Designing a nanobody against an Acidihalobacter lipocalin-like protein

The target is a lipocalin-like domain-containing protein from Acidihalobacter, or possibly one domain of it. Its site combines a largely hydrophobic helical stretch with loops and with strands that carry both nonpolar and charged side chains.

Target sequence: MRAWYRGFGLLGLLGALLLGGCAAHNPLLGQWTFERYSGGGDLGSVLGGLAAPFSKGTTVEFTSSTMIVSQGDQKSRIAVDHYDIKGNRVTVWLKSTPSVIRAETYVVSDDGQSISHELAGSGMNEVFTRKPGA

Starting nanobody: QVQLQESGGGLVQAGGSLRLSCAASGSISSIIAMGWYRQAPGKEREFVAAIIREGILIYADSVKGRFTISRDNAKNTVYLQMNSLKPEDTAVYYCAVFDVPFRPRFYWGQGTQVTVSS

Co-folded model of the target and the binder:
């Protein structure tokens, strides 16, 4: 192999590792499986019961640049503008369109095995667990 | 996307009545519930009333017996009849829909002010 690998392989790798080592820990990254709804009082209990069959089997994946929602054979990919990380509270800023950015805030459990997301203003939460075998 | 248009707010004396309307448009085939929340200054948004697809009606305890929610399915419009209004009912009232087909979400209207004078 020719010398063009030298510059890319070593300096690029070290630069990437060093810069990657400076990145804040994001406990939201990875794959998550829908478990249940919680909260929201009497309304939340009724809506959770009605919505759960539609949400069963839903997974959400967070990468550095994309939120991927999967249900059966369907996938939706949403670009991530950025994350704001405050300990176990992670806000993902999503590019719904080129001109519309919206936020979702997730609370990651202390053991990193569950997350919750309040459906904005409702008091009702989606609860996910980290995908088994991941 | 779901778009919501509220109307019917205003100023009314205690003991009076108002009727709020909220029309939903856009991608509405998967709406499970429509309803109302309210937010007074300096307070958290609170649930008021909802109507569920199967015709189930849910009310906050603070409004039971005074408020009635109804729906015109042909127009995808929900109504809140507010009777025996009290100064404590003063708030911005938000129409809300709960939509589920792929990812559950609440959609909110812009809000309509209800002011109840003593």

Residues are numbered sequentially along each chain, not by an antibody scheme. All structures and effects here are computational: prediction, rather than measurement, decides each outcome.

At the start, the binder's CDR1, CDR2 and nearby framework cover the target's helical Leu43, Val46 and Leu50. CDR3 reaches from the helical stretch across to the strands, while the binder's framework Trp108 lies against the target loop from Ala120 to Ser122. Each round makes one or more swaps in the parent sequence, meaning the best binder so far, and is judged against it.

Round 1. What does Pro101Gln do in CDR3?

Result: The variant ranks better and becomes the parent sequence. The proline only grazes target Gln71, and the glutamine has no stable partner. Nearby, binder Pro104 gains contact with target Ala51, while binder Phe102 loses target Gln71. Removing a rigid proline may let the loop settle differently, but direct contacts do not explain the gain.

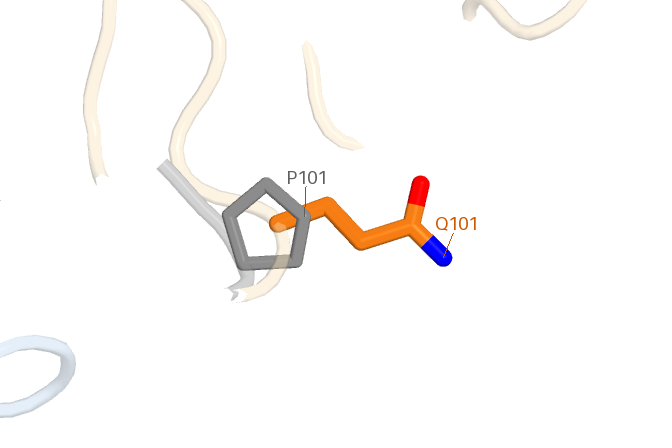
Pro101Gln, with the old side chain gray and the new one orange; target residues, otherwise blue, are too distant to be drawn. In every panel, a dashed line is a polar contact in that particular model; the discussion ignores those that don't recur across predictions.

Round 2. How does Ser30Gly fare in CDR1?

Result: The swap is predicted to be neutral, and the parent sequence keeps its serine. Neither residue has a lasting contact with the target, so the hydroxyl probably contributes little.

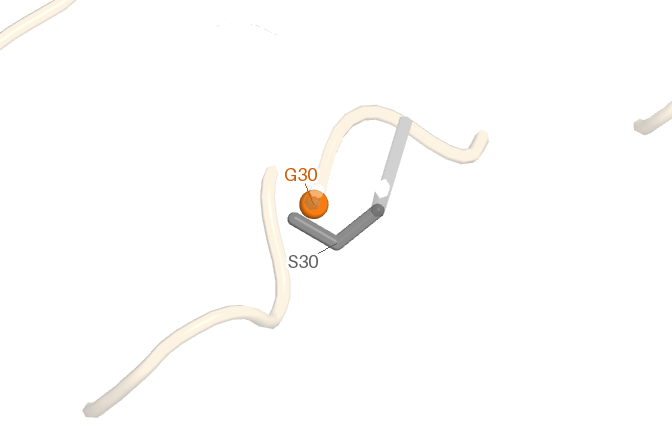
Ser30Gly, with no target residue near enough to show.

Round 3. What happens when CDR1 takes Ser30Asn and Ala33Gly together?

Result: The pair ranks worse and is dropped. Asn30 brushes target Phe54, and Gly33, like the alanine before it, sits just within reach of target Leu47. Binder Pro104 loses its contact with target Ala51. Glycine may loosen the loop, though the two effects cannot be separated.

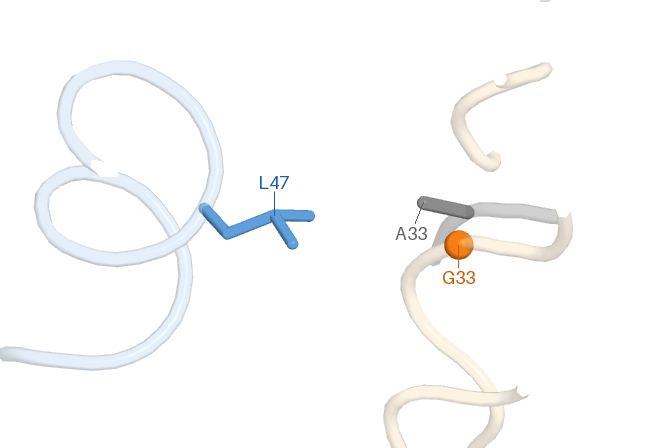
Ala33Gly beside target Leu47.

Round 4. What about Ala50Gly in CDR2 with Phe106Asp in CDR3?

Result: The combination is predicted to be severely damaging and is discarded. In the parent sequence, Ala50 rests against target Leu43, and Phe106 sits among target Leu47, Leu119, Ser122 and Met124. The variant cannot be placed reliably on the target, so its contacts are unknown. Burying a carboxylate in such nonpolar surroundings is a plausible cost, and losing the alanine methyl may add to it.

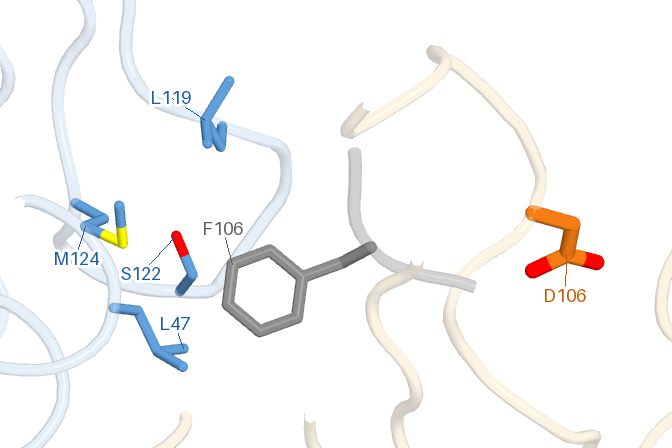
Phe106Asp, laid onto the earlier design's pose, with target Leu47, Leu119, Ser122 and Met124.

Round 5. How does the design respond to Ile52Thr and Ile58Met in CDR2?

Result: Predicted affinity is higher, and both swaps enter the parent sequence. Where Ile52 leans on target Val46, the smaller Thr52 meets target Leu50, one helical turn along. Met58 keeps the isoleucine's contacts with target Leu43 and Val46. Threonine's methyl and methionine's flexible chain can both fit a nonpolar helix face, and this round alone does not show which matters.

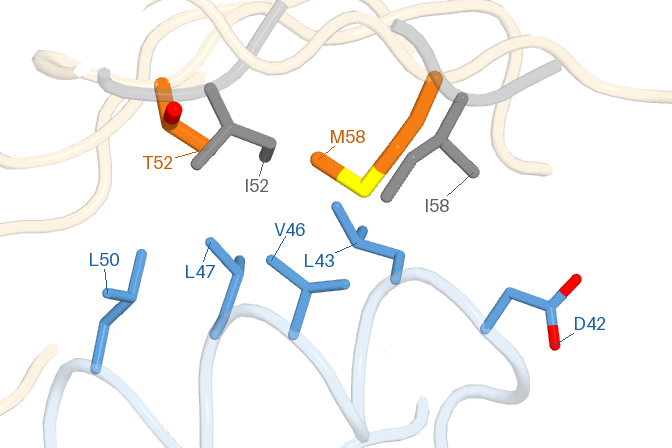
Ile58Met and Ile52Thr with target Asp42, Leu43, Val46, Leu47 and Leu50.

Round 6. What follows from Ile32Leu in CDR1, with Phe102Met and Pro104Ala in CDR3?

Result: The predicted effect is positive, and all three are carried forward. Leu32 keeps target Leu50 and adds Phe54. Phe102 lies against target Val69, Gln74 and Ser76, whereas Met102 lies along Val69, Ser70 and Gln71 and makes backbone hydrogen bonds to target Ser55 and Thr58. Ala104 retains the proline's contact with target Tyr37, gives up Ala51, and adds a backbone hydrogen bond to that tyrosine.

Elsewhere, binder Arg103 gains packing against target Val69 and Glu126, binder Phe98 loses target Leu119, and binder Arg105 comes near the like-charged target Arg102. Replacing proline frees a backbone amide and may help CDR3 form its new hydrogen bonds, but no single swap can take the credit.

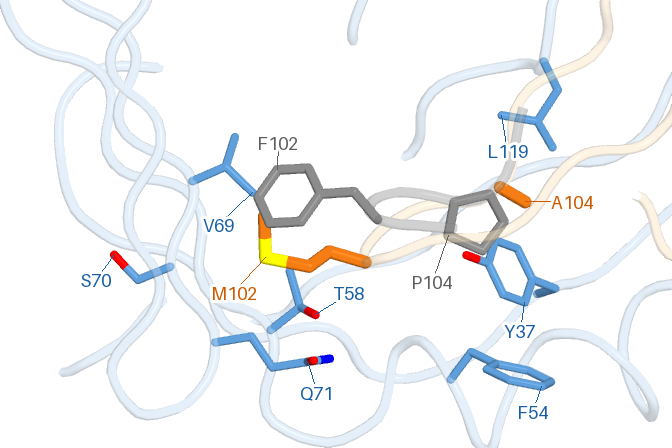
Phe102Met and Pro104Ala with target residues including Tyr37, Thr58, Val69, Ser70 and Gln71.

Round 7. What do Phe98His, Ala104Val and Phe106Ile do together in CDR3?

Result: This variant ranks far worse, so the parent sequence stands. Of the phenylalanine's target partners Leu47, Ala51 and Met124, His98 keeps only Leu47. Ile106 holds target Leu119 but loses Leu47, Ser122 and Met124. Val104 preserves the interactions with target Tyr37 and adds Leu119. Binder Val100 and Trp108 also lose packing, on target Ala51 and Ala120 respectively. Trading both phenyl rings for smaller groups, one of them polar, probably undermines the hydrophobic center of the interface.

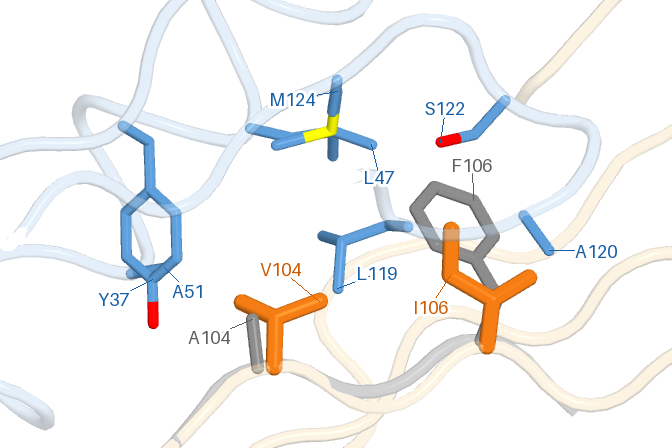
Ala104Val and Phe106Ile with target residues including Tyr37, Leu47, Leu119 and Met124.

Round 8. How does Arg103Tyr fare in CDR3?

Result: Predicted affinity is much lower, and arginine stays. Arg103 forms salt bridges with target Glu104 and Glu126 and hydrogen bonds with target Tyr106 and His117. The tyrosine still touches target Val69 and finds a hydrogen bond to target Arg102, but the original polar network is gone. A neutral ring appears to be a poor substitute for a positive charge beside these glutamates.

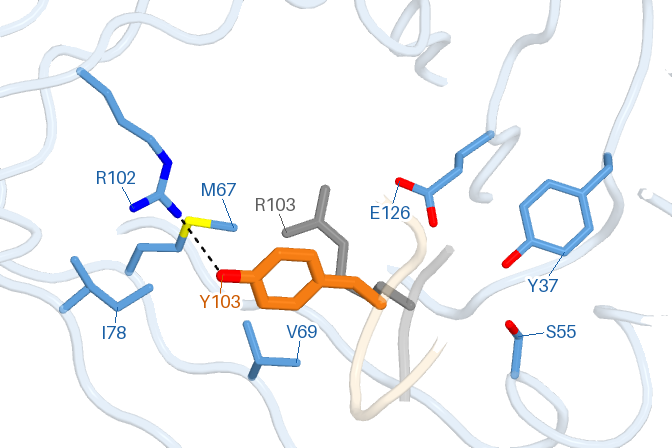
Arg103Tyr with target residues including Val69, Arg102 and Glu126.

Round 9. What is the effect of Phe98Trp in CDR3?

Result: It is predicted to be strongly deleterious and is not kept. Tryptophan retains target Leu47, Ala51 and Met124 and even adds Leu119, so the contacts alone do not explain the drop. The larger ring may crowd the space between the target's helix and loop. Touching more residues need not mean fitting better.

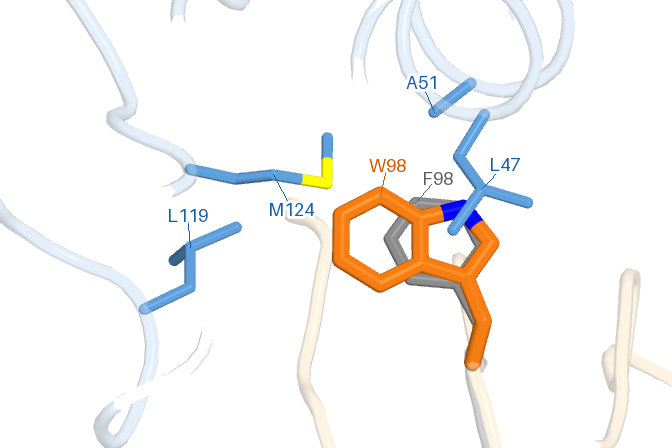
Phe98Trp among target Leu47, Ala51, Leu119 and Met124.

Round 10. What if Met58Ile restores the original residue at this CDR2 position?

Result: The swap is predicted to be tolerated, ranking about level, and the parent sequence retains methionine. Both side chains cover target Leu43 and Val46. Methionine by now also reaches target Asp42, a contact that seems dispensable. This hints that Ile52Thr mattered more in round 5, although the surrounding sequence has since changed.

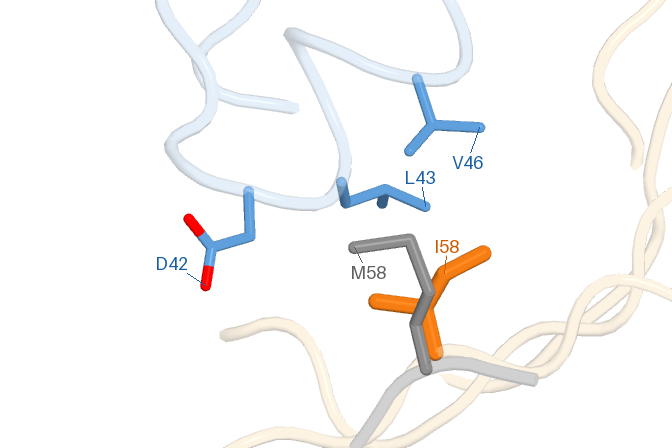
Met58Ile beside target Asp42, Leu43 and Val46.

Round 11. What does Arg103Ser do in CDR3?

Result: The predicted effect is strongly negative, and the swap is rejected. Serine scarcely reaches target Glu126 and makes none of arginine's salt bridges or hydrogen bonds. Binder Ala104 gains a backbone hydrogen bond to that glutamate, as it does in the tyrosine variant, without making up the loss. Since large and small neutral residues both fare badly, charge combined with reach is the likely requirement.

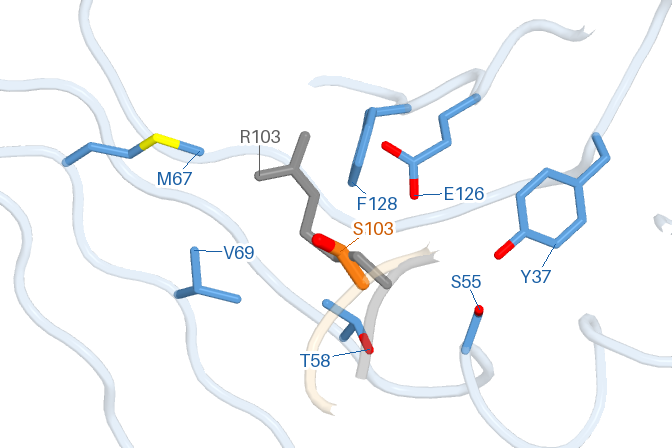
Arg103Ser with target residues including Tyr37, Val69, Glu126 and Phe128.

Round 12. How does Leu32Phe play out in CDR1?

Result: It ranks worse, and leucine remains. The ring keeps target Leu50 and Phe54 and adds Ala51, but binder Phe106 loses target Leu47. Extra bulk here may shift the binder against the helix at the expense of packing elsewhere.

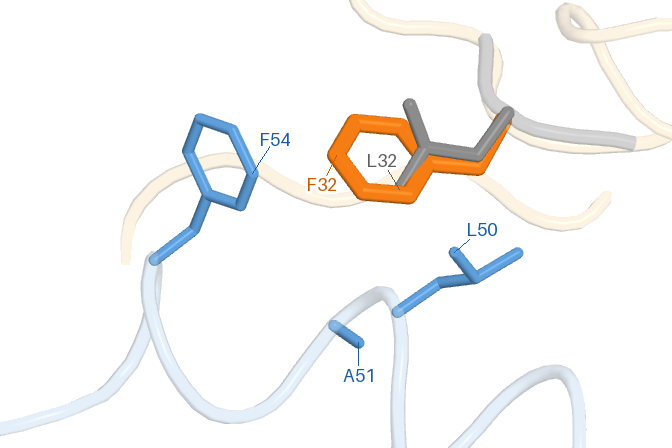
Leu32Phe against target Leu50, Ala51 and Phe54.

Round 13. What comes of pairing Leu32His in CDR1 with Met102Arg in CDR3?

Result: Predicted affinity is lower, so neither is adopted. His32 keeps target Phe54 but loses Leu50. Arg102 retains target Ser55, Val69 and Gln71 as partners and adds hydrogen bonds to Ser76 and the Val69 backbone, while giving up Thr58 and Ser70. Binder Arg103 also loses its packing on target Val69. The new polar bonds may not repay the lost interactions, but either swap could be responsible.

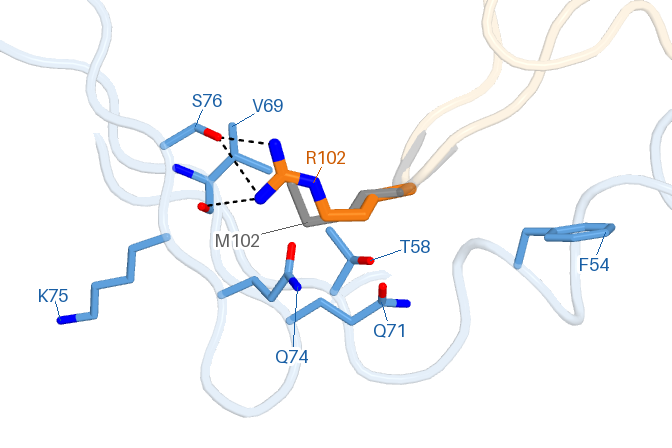
Met102Arg with target residues including Thr58, Val69, Gln71 and Ser76.

Round 14. What happens with Leu32Phe in CDR1 plus Arg103Thr and Ala104Leu in CDR3?

Result: The trio ranks far worse and is set aside. Phe32 touches the same target residues as leucine. Thr103 makes only glancing contacts, with no salt bridges. Leu104 packs against target Tyr37 and Leu119, and its backbone hydrogen bond moves from Tyr37 to Glu126. Binder Thr52, Phe98 and Val100 lose target Leu50, Met124 and Ala51 respectively. Given rounds 8 and 11, removing arginine is probably the main cost.

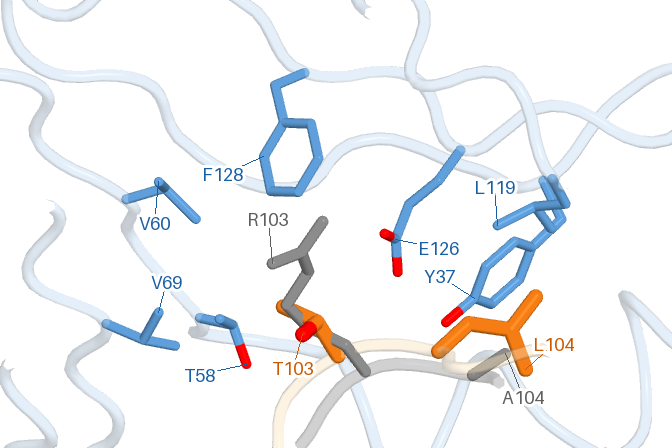
Arg103Thr and Ala104Leu with target residues including Tyr37, Val69, Leu119 and Glu126.

Round 15. What does Phe106Ile do on its own in CDR3?

Result: It is predicted to be deleterious, and phenylalanine stays. Isoleucine keeps the target's loop residues Leu119 and Ser122 but loses Leu47 and Met124, apparently lacking the ring's span. The drop is smaller than in round 7, suggesting that the other swaps there added to the damage.

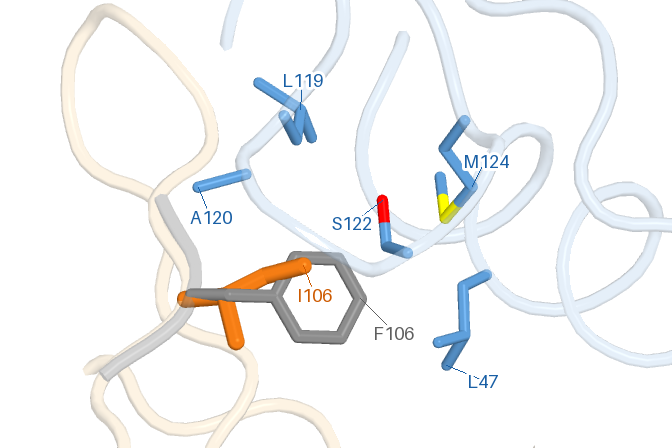
Phe106Ile with target Leu47, Leu119, Ala120, Ser122 and Met124.

The best design overall is the parent sequence from round 6, carrying Ile32Leu, Ile52Thr, Ile58Met, Pro101Gln, Phe102Met and Pro104Ala. It ranks far better than the start, and its interface is predicted with confidence.

Final nanobody: QVQLQESGGGLVQAGGSLRLSCAASGSISSILAMGWYRQAPGKEREFVAAITREGILMYADSVKGRFTISRDNAKNTVYLQMNSLKPEDTAVYYCAVFDVQMRARFYWGQGTQVTVSS

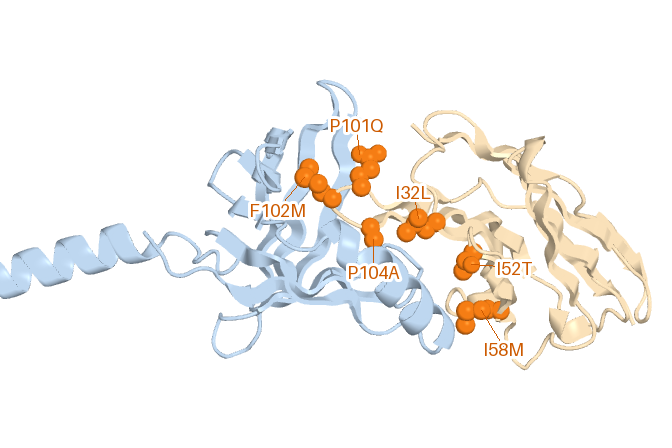
The final complex, with the target pale blue, the binder pale orange and the side chains that differ from the start as orange spheres.

Against this target, the predictions favor a closely fitted hydrophobic surface beside a charged anchor. The anchor is binder Arg103, paired with target Glu104 and Glu126. Phenylalanine is preferred at binder positions 98 and 106, bridging target Leu47 and Met124, with the unvaried binder Val100 and Trp108 alongside. On the target's helical face, the favored binder has leucine at 32, threonine at 52, and either methionine or isoleucine at 58.

In CDR3, the predictions also favor glutamine over proline at 101, along with the backbone hydrogen bonds of Met102 and Ala104, though those two residues arrived only as part of a group. They argue against neutral replacements for Arg103, larger rings at 32 or 98, and a smaller side chain at 106. Polar replacements at 32, 98, 102 and 106 also look unfavorable, on evidence from combined swaps alone.